Engineer: An exposed phenylalanine sits on a loop of our target, the transcription elongation factor GreA from the Terrabacteria group, possibly just one domain of it. We start from a helical minibinder.

Target: MDSDEVSIGKTVTFVELPDGDEEEYTIVGSAEADPFSGKISNDSPIAQALIGKVKGDEVTITTPGGDMLVKIVRVEQA

Starting binder: QQQQQQQLQQLIREYYEKFGKHKFIRNVLFLGLSGLKTEEEVYAVRDRTMAKAREKLADLPEEDREAVYHLINLKFDNRLEELRQQ

The predicted pose of the binder on its target:
Amino acid sequence: MDSDEVSIGKTVTFVELPDGDEEEYTIVGSAEADPFSGKISNDSPIAQALIGKVKGDEVTITTPGGDMLVKIVRVEQA
Amino acid sequence: QQQQQQQLQQLIREYYEKFGKHKFIRNVLFLGLSGLKTEEEVYAVRDRTMAKAREKLADLPEEDREAVYHLINLKFDNRLEELRQQ
């Protein structure tokens, strides 16, 4: 099992650059999604930007309000 | 149908400007529903999402809570319409 790469079933921690706090999300399917407990669906814009990335990557997440630049600080099996 | 989709997109943009720093509301804005393949799944997830919203957003002003509830219902209604057209 490769726990370095973000995929469905992983819990990802990232920080918004340059000065954001850590945010933690578990990537799940739509039926398990719960926006109030950090379970984001794999088709969400945050999940789509992070899938395939690894710890240390700086990733741009495109949102309706603009781009978020984040750095992945942990990837763990959920 | 097309008007509902345009209304949904406009509401998402407006709410991101107003609530984009509110982590829970932002996550509602970004909630993806394409994996819900039956109306039964849509209703189950909607009911769960609404129950959590009422619990987690209780400290917001009533008008803000009602706006988020409306958004949630609109997103799930849009998914139901998509399923009906498949």

Analyst: That is target Phe36, which meets the binder's second and third helices. The structures here are modeled, so every binding effect is a prediction rather than a measurement. Each variant is compared with the template, the best design so far.

Engineer: With histidine in place of binder Gly35, does the variant gain or lose affinity?

Analyst: It loses a great deal of predicted affinity. The glycine's backbone hydrogen-bonds to target Ser30, whereas the variant has no reliable docked position. This loop may need glycine's small size or backbone freedom.

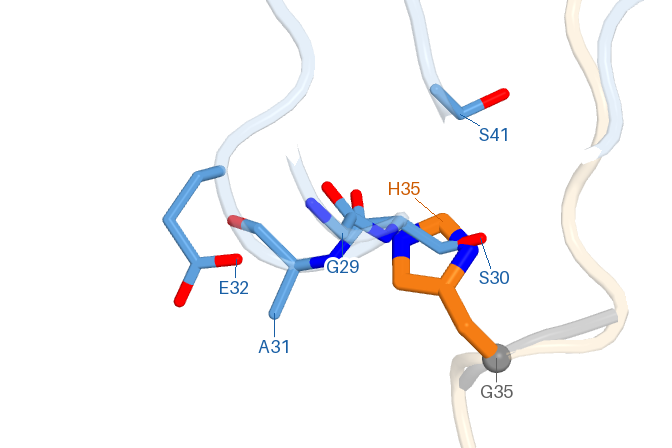
Histidine in place of Gly35, overlaid on the template's pose near target Ser30 and Ala31, with the old side chain gray, the new orange and target residues blue. The close-ups each come from a single predicted structure, whose polar contacts are dashed; some don't hold up in repeat predictions, and the text doesn't count them.

Engineer: Do leucine in place of Arg26 and phenylalanine in place of Lys52 compromise recognition?

Analyst: Yes, severely, in the prediction. Arg26 forms a salt bridge with target Glu23 and a hydrogen bond to target Tyr25, while Lys52 pairs with target Asp34. Neither replacement can make a salt bridge, and no convincing complex emerges. Their separate effects are unknown.

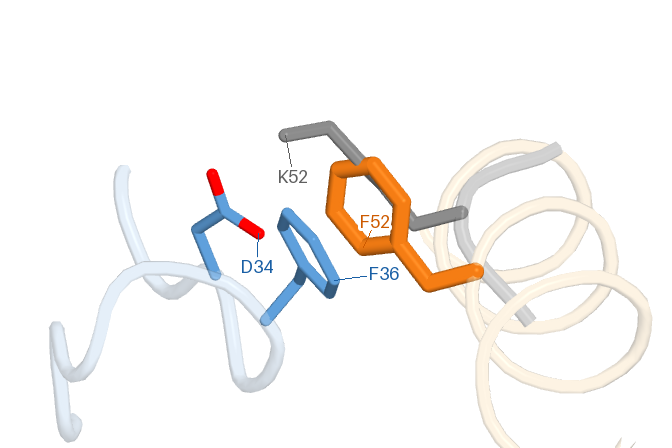
Phenylalanine in place of Lys52, with target Asp34 and Phe36.

Engineer: What does leucine in place of Phe30, on the second helix, do to the strength of the complex?

Analyst: It strengthens the modeled complex and becomes the template. Leucine keeps the contacts with target Pro45, Ile46 and Pro64, giving up Thr63, and binder Lys23 gains a salt bridge to target Glu23. A smaller nonpolar group may seat the helix better against this hydrophobic patch.

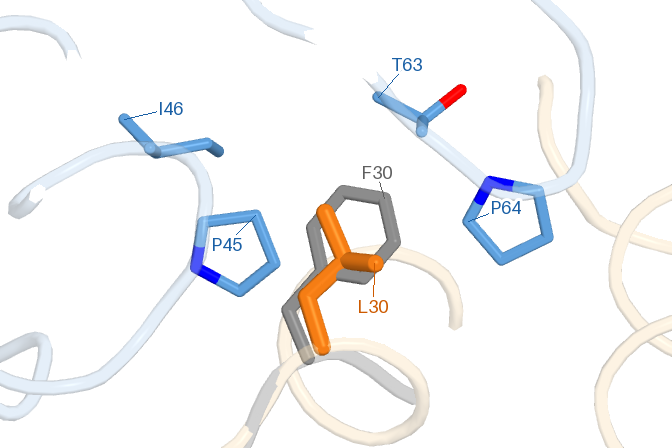
Leucine in place of Phe30, with target Pro45, Ile46, Thr63 and Pro64.

Engineer: Does glutamine in place of Gly32 make the binder stick better?

Analyst: No, predicted binding is worse. Glutamine rests against target Asp43 and Ser44, but the glycine's backbone hydrogen bonds to target Ser30 and Ser41 disappear. A side chain here probably disturbs the loop's close approach.

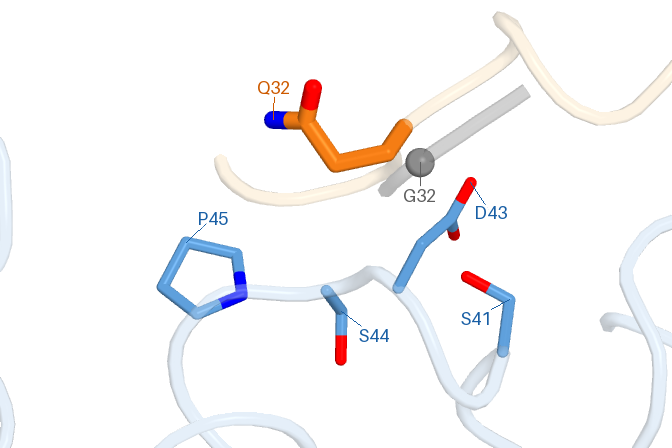
Glutamine in place of Gly32, with target Ser41, Asp43 and Ser44.

Engineer: Is affinity gained or lost with glutamine in place of Tyr16 and histidine in place of Gly35?

Analyst: Much is predicted to be lost. Tyr16, on the first helix, hydrogen-bonds to target Thr63 and covers Pro64 and Gly65, but this variant has no trustworthy pose. His35 does that by itself, so we learn little about the glutamine.

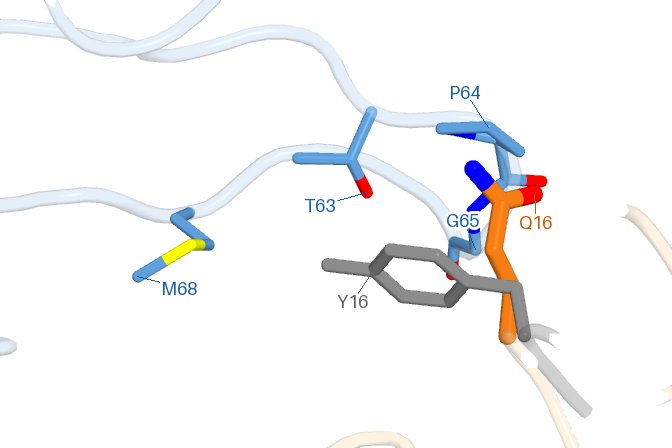
Glutamine in place of Tyr16, overlaid on the template's pose beside target Thr63, Pro64 and Gly65.

Engineer: Does arginine in place of Leu33 compromise recognition?

Analyst: Yes, computed recognition suffers. This loop position uses its backbone to hydrogen-bond to target Asp43. Arginine might seem a natural partner for that acid, yet it only grazes it, and the bond is lost. The loop's shape may matter more than an added charge.

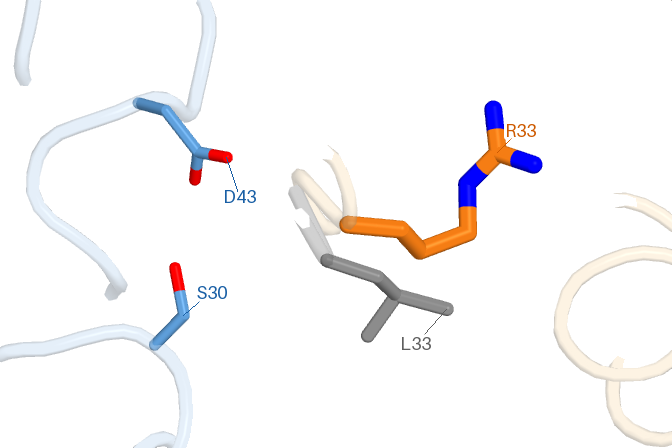
Arginine in place of Leu33, with target Ser30 and Asp43.

Engineer: How does serine in place of Lys52, on the third helix, affect the strength of the complex?

Analyst: It is predicted to strengthen it, and this becomes the template. Lysine's salt bridge to target Asp34 gives way to a hydrogen bond, and its contacts with target Phe36 and Ser37 go. Binder Arg48 now lies against target Glu32 and Asp34, so the shorter side chain may let the helix settle more comfortably.

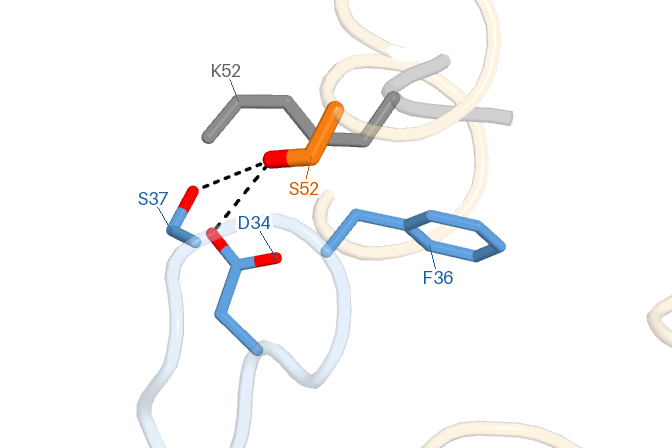
Serine in place of Lys52, with target Asp34, Phe36 and Ser37.

Engineer: Do serine in place of Tyr16 and tyrosine in place of Arg26 improve binding?

Analyst: No, modeled binding is far worse. Serine hardly reaches the target loop that Tyr16 covers. The new tyrosine meets target Ile46, Thr63 and Met68, but forfeits arginine's bonds to target Glu23 and Tyr25. Either loss could be responsible.

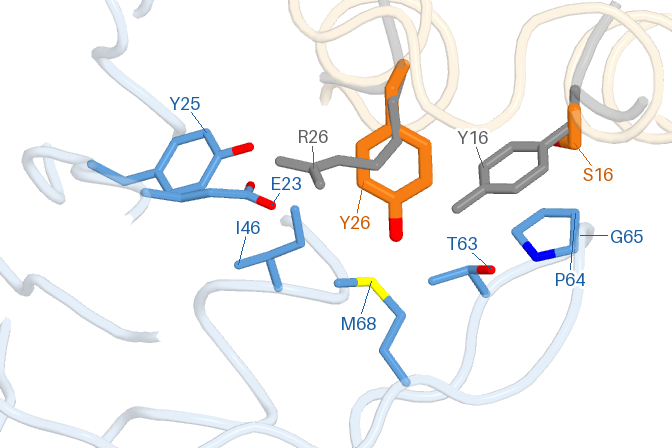
Tyrosine in place of Arg26 and serine in place of Tyr16, with target Glu23, Tyr25, Ile46, Thr63 and Pro64.

Engineer: With phenylalanine in place of Lys23 and tyrosine in place of Ala53, does affinity rise or fall?

Analyst: Predicted affinity falls. On the second helix, a salt bridge to target Glu23 is traded for packing against target Tyr25. On the third, tyrosine touches target Phe36 as alanine does, while binder Ser52 loses its hydrogen bond. Neither substitution can be singled out.

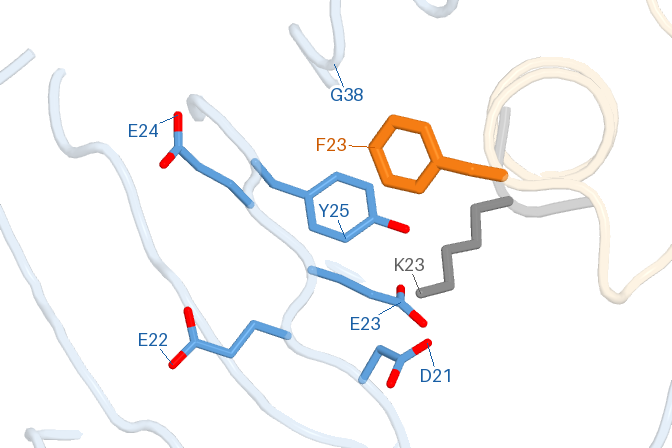
Phenylalanine in place of Lys23, with target Glu23 and Tyr25.

Engineer: Is recognition compromised by isoleucine in place of Thr49?

Analyst: No, it is computed to be essentially unaffected, and the template stays. Both side chains reach from the third helix to target Pro35 and Phe36. Isoleucine adds contact with target Asp34 as binder Arg48 loses it. Threonine's hydroxyl seems dispensable.

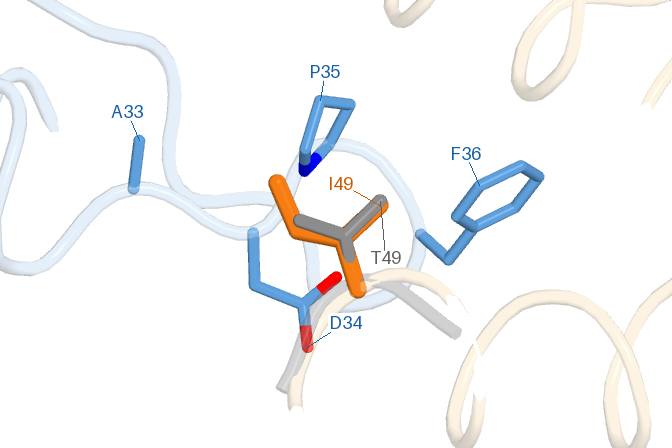
Isoleucine in place of Thr49, with target Asp34, Pro35 and Phe36.

Engineer: What does aspartate in place of Thr49 do to the complex?

Analyst: It weakens the modeled complex greatly. Packing against target Pro35 and Phe36 is lost, and a negative charge sits near target Asp34. Repulsion is a likely cause, since uncharged threonine and isoleucine both fit.

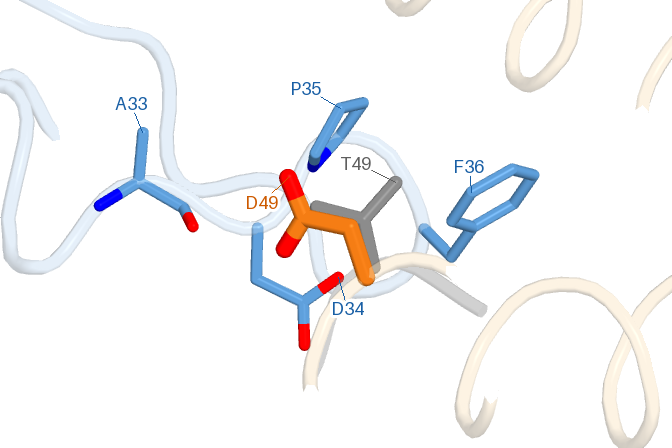
Aspartate in place of Thr49, with target Asp34, Pro35 and Phe36.

Engineer: Does asparagine in place of Leu30 help the binder stick?

Analyst: No, predicted binding is much worse. Asparagine still touches target Pro45 and Ile46, even hydrogen-bonding to the latter's backbone, but loses target Pro64. One bond probably cannot repay stripping water from an amide on a patch that accepts leucine and phenylalanine.

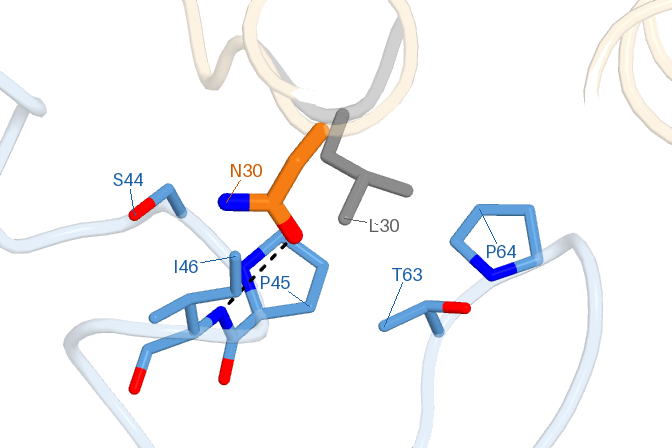
Asparagine in place of Leu30, with target Pro45, Ile46 and Pro64.

Engineer: Does leucine in place of Ala53 gain or lose affinity?

Analyst: It loses heavily in the prediction. Both residues touch target Phe36, so the contacts explain little. Crowding is plausible, although the variant carrying the larger tyrosine here loses less, so size alone is not the answer.

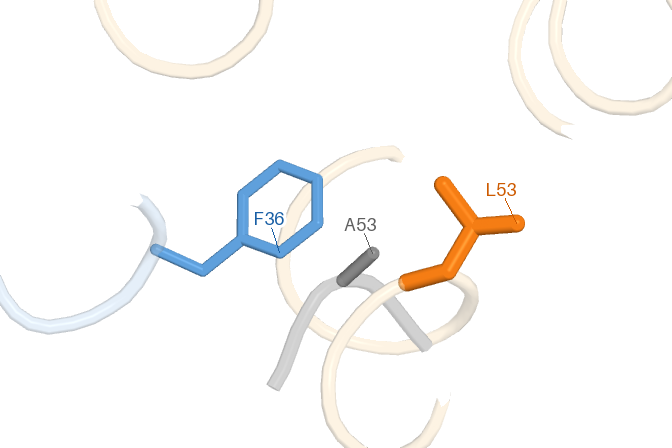
Leucine in place of Ala53, with target Phe36.

Engineer: Do serine in place of Thr38 and isoleucine in place of Thr49 compromise recognition?

Analyst: No, modeled recognition holds about level, and neither is carried forward. Binder loop position 38 makes no lasting target contact with either side chain. Isoleucine extends threonine's packing to target Ala33 and Asp34, without evident benefit.

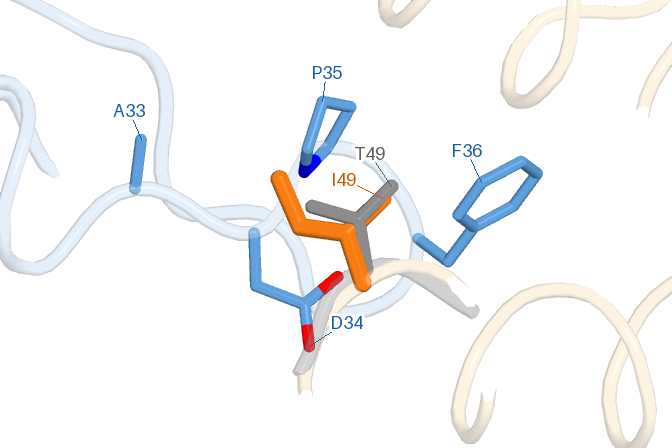
Isoleucine in place of Thr49, with target Ala33, Asp34, Pro35 and Phe36.

Engineer: What does lysine in place of Tyr16 do to the strength of the complex?

Analyst: It is expected to weaken it. Lysine keeps contact with target Pro64 but loses Gly65 and the hydrogen bond to Thr63. This lone substitution suggests that tyrosine's broad ring and hydroxyl suit that loop better than a flexible chain.

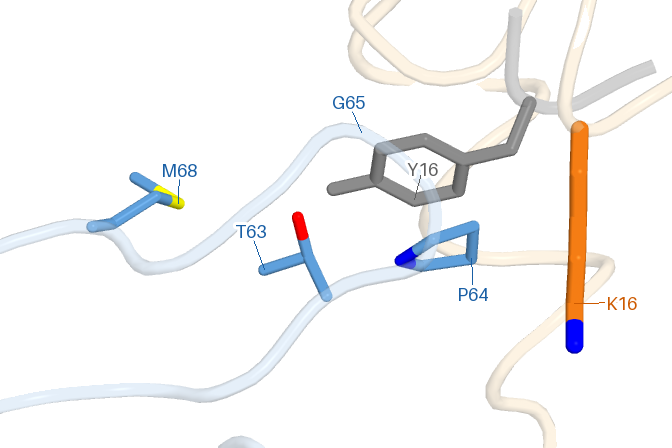
Lysine in place of Tyr16, with target Thr63, Pro64 and Gly65.

Engineer: Does the binder hold on better with asparagine in place of Arg48?

Analyst: No, predicted binding worsens. Arginine reaches from the third helix to hydrogen-bond with the backbone of target Ala31 and Ala33, lying along acidic Glu32 and Asp34. Asparagine only brushes that stretch, probably lacking the necessary length, and it brings no complementary charge.

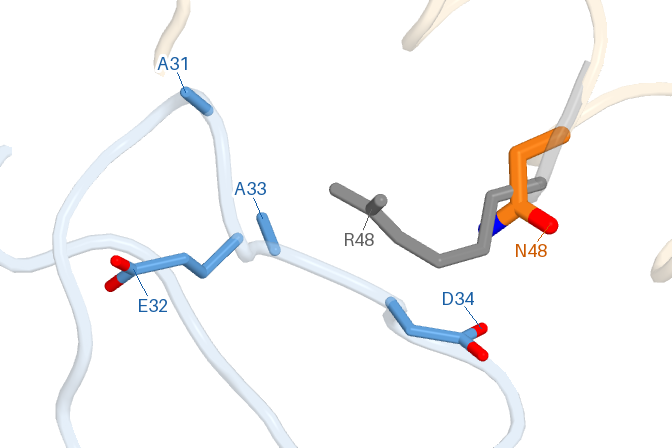
Asparagine in place of Arg48, with target Ala31, Glu32, Ala33 and Asp34.

Engineer: Is affinity gained or lost with tyrosine in place of Leu33?

Analyst: It is lost, according to the prediction. In this template leucine only skims target Asp43, and tyrosine does the same. The contacts do not account for the decline.

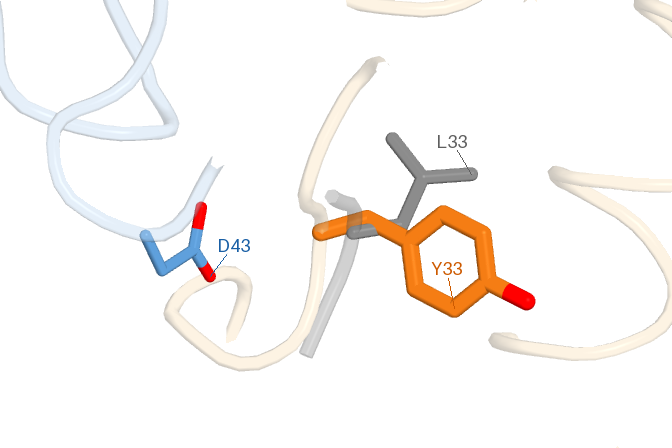
Tyrosine in place of Leu33, with target Asp43.

Engineer: Does methionine in place of Arg13 compromise recognition?

Analyst: No, computed recognition is about the same, and the template stays. Either side chain makes only glancing contact with target Pro64 from the first helix, so the charge here probably contributes little.

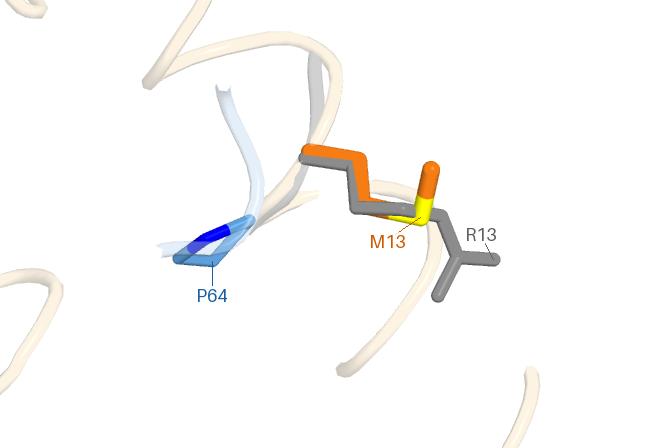
Methionine in place of Arg13, with target Pro64.

Engineer: What do glutamate in place of Phe24 and isoleucine in place of Thr49 do to the complex?

Analyst: They strengthen it in the prediction, and both are kept. Glutamate, on the second helix, touches target Phe36 as the phenylalanine does. Isoleucine adds target Asp34 to its packing, and binder Gly32, Leu33 and Gly35 regain backbone hydrogen bonds. Those bonds also return in a neutral Ile49 variant, so the contacts leave the gain unexplained. It may come from the glutamate, never seen alone, or from the pairing.

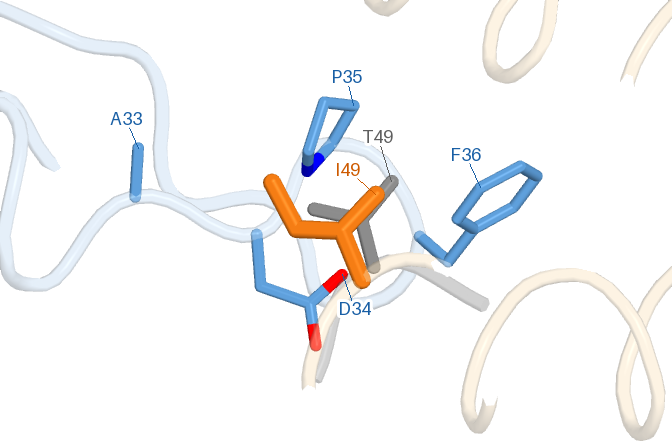
Isoleucine in place of Thr49, with target Asp34, Pro35 and Phe36.

Engineer: Which design comes out best overall?

Analyst: That last variant, which carries Glu24, Leu30, Ile49 and Ser52. It is predicted to bind far better than the starting design, with a confidently modeled interface.

Final binder: QQQQQQQLQQLIREYYEKFGKHKEIRNVLLLGLSGLKTEEEVYAVRDRIMASAREKLADLPEEDREAVYHLINLKFDNRLEELRQQ

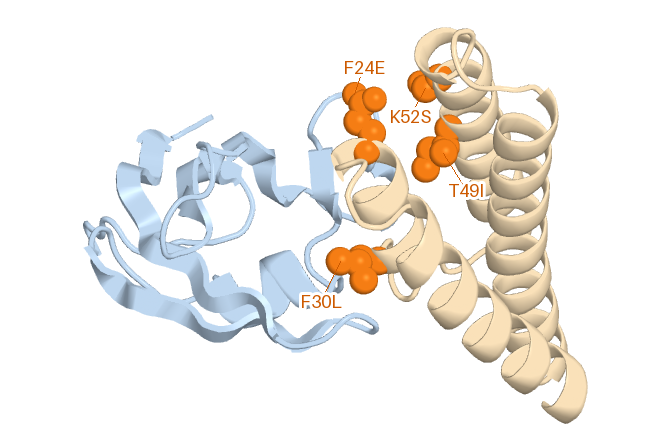
The final complex, with the target pale blue, the binder pale orange and side chains that differ from the start as orange spheres.

Engineer: What does this target want from a binder?

Analyst: Around target Pro35 and Phe36, the predictions favor alanine at binder position 53, a short polar serine at 52 and an uncharged, branched residue at 49, with isoleucine best alongside Glu24. Binder Val28, Lys56 and Leu57 complete that surface, though no variant changes them. The patch of target Pro45, Ile46 and Pro64 favors a medium-sized nonpolar residue at binder position 30, with Tyr16 covering the adjacent loop.

In the binder's own loop, they favor keeping Gly32 and Gly35, whose backbones bond to the target, and Leu33 between them. Binder Arg48 supplies the reach to bond with the target's backbone. Lys23 and Arg26 complement target Glu23, although the evidence for each comes from paired substitutions.

The changes they disfavor are side chains on those glycines, arginine or tyrosine at binder position 33, a polar amide at 30, extra bulk at 53, and an acid at 49 facing target Asp34.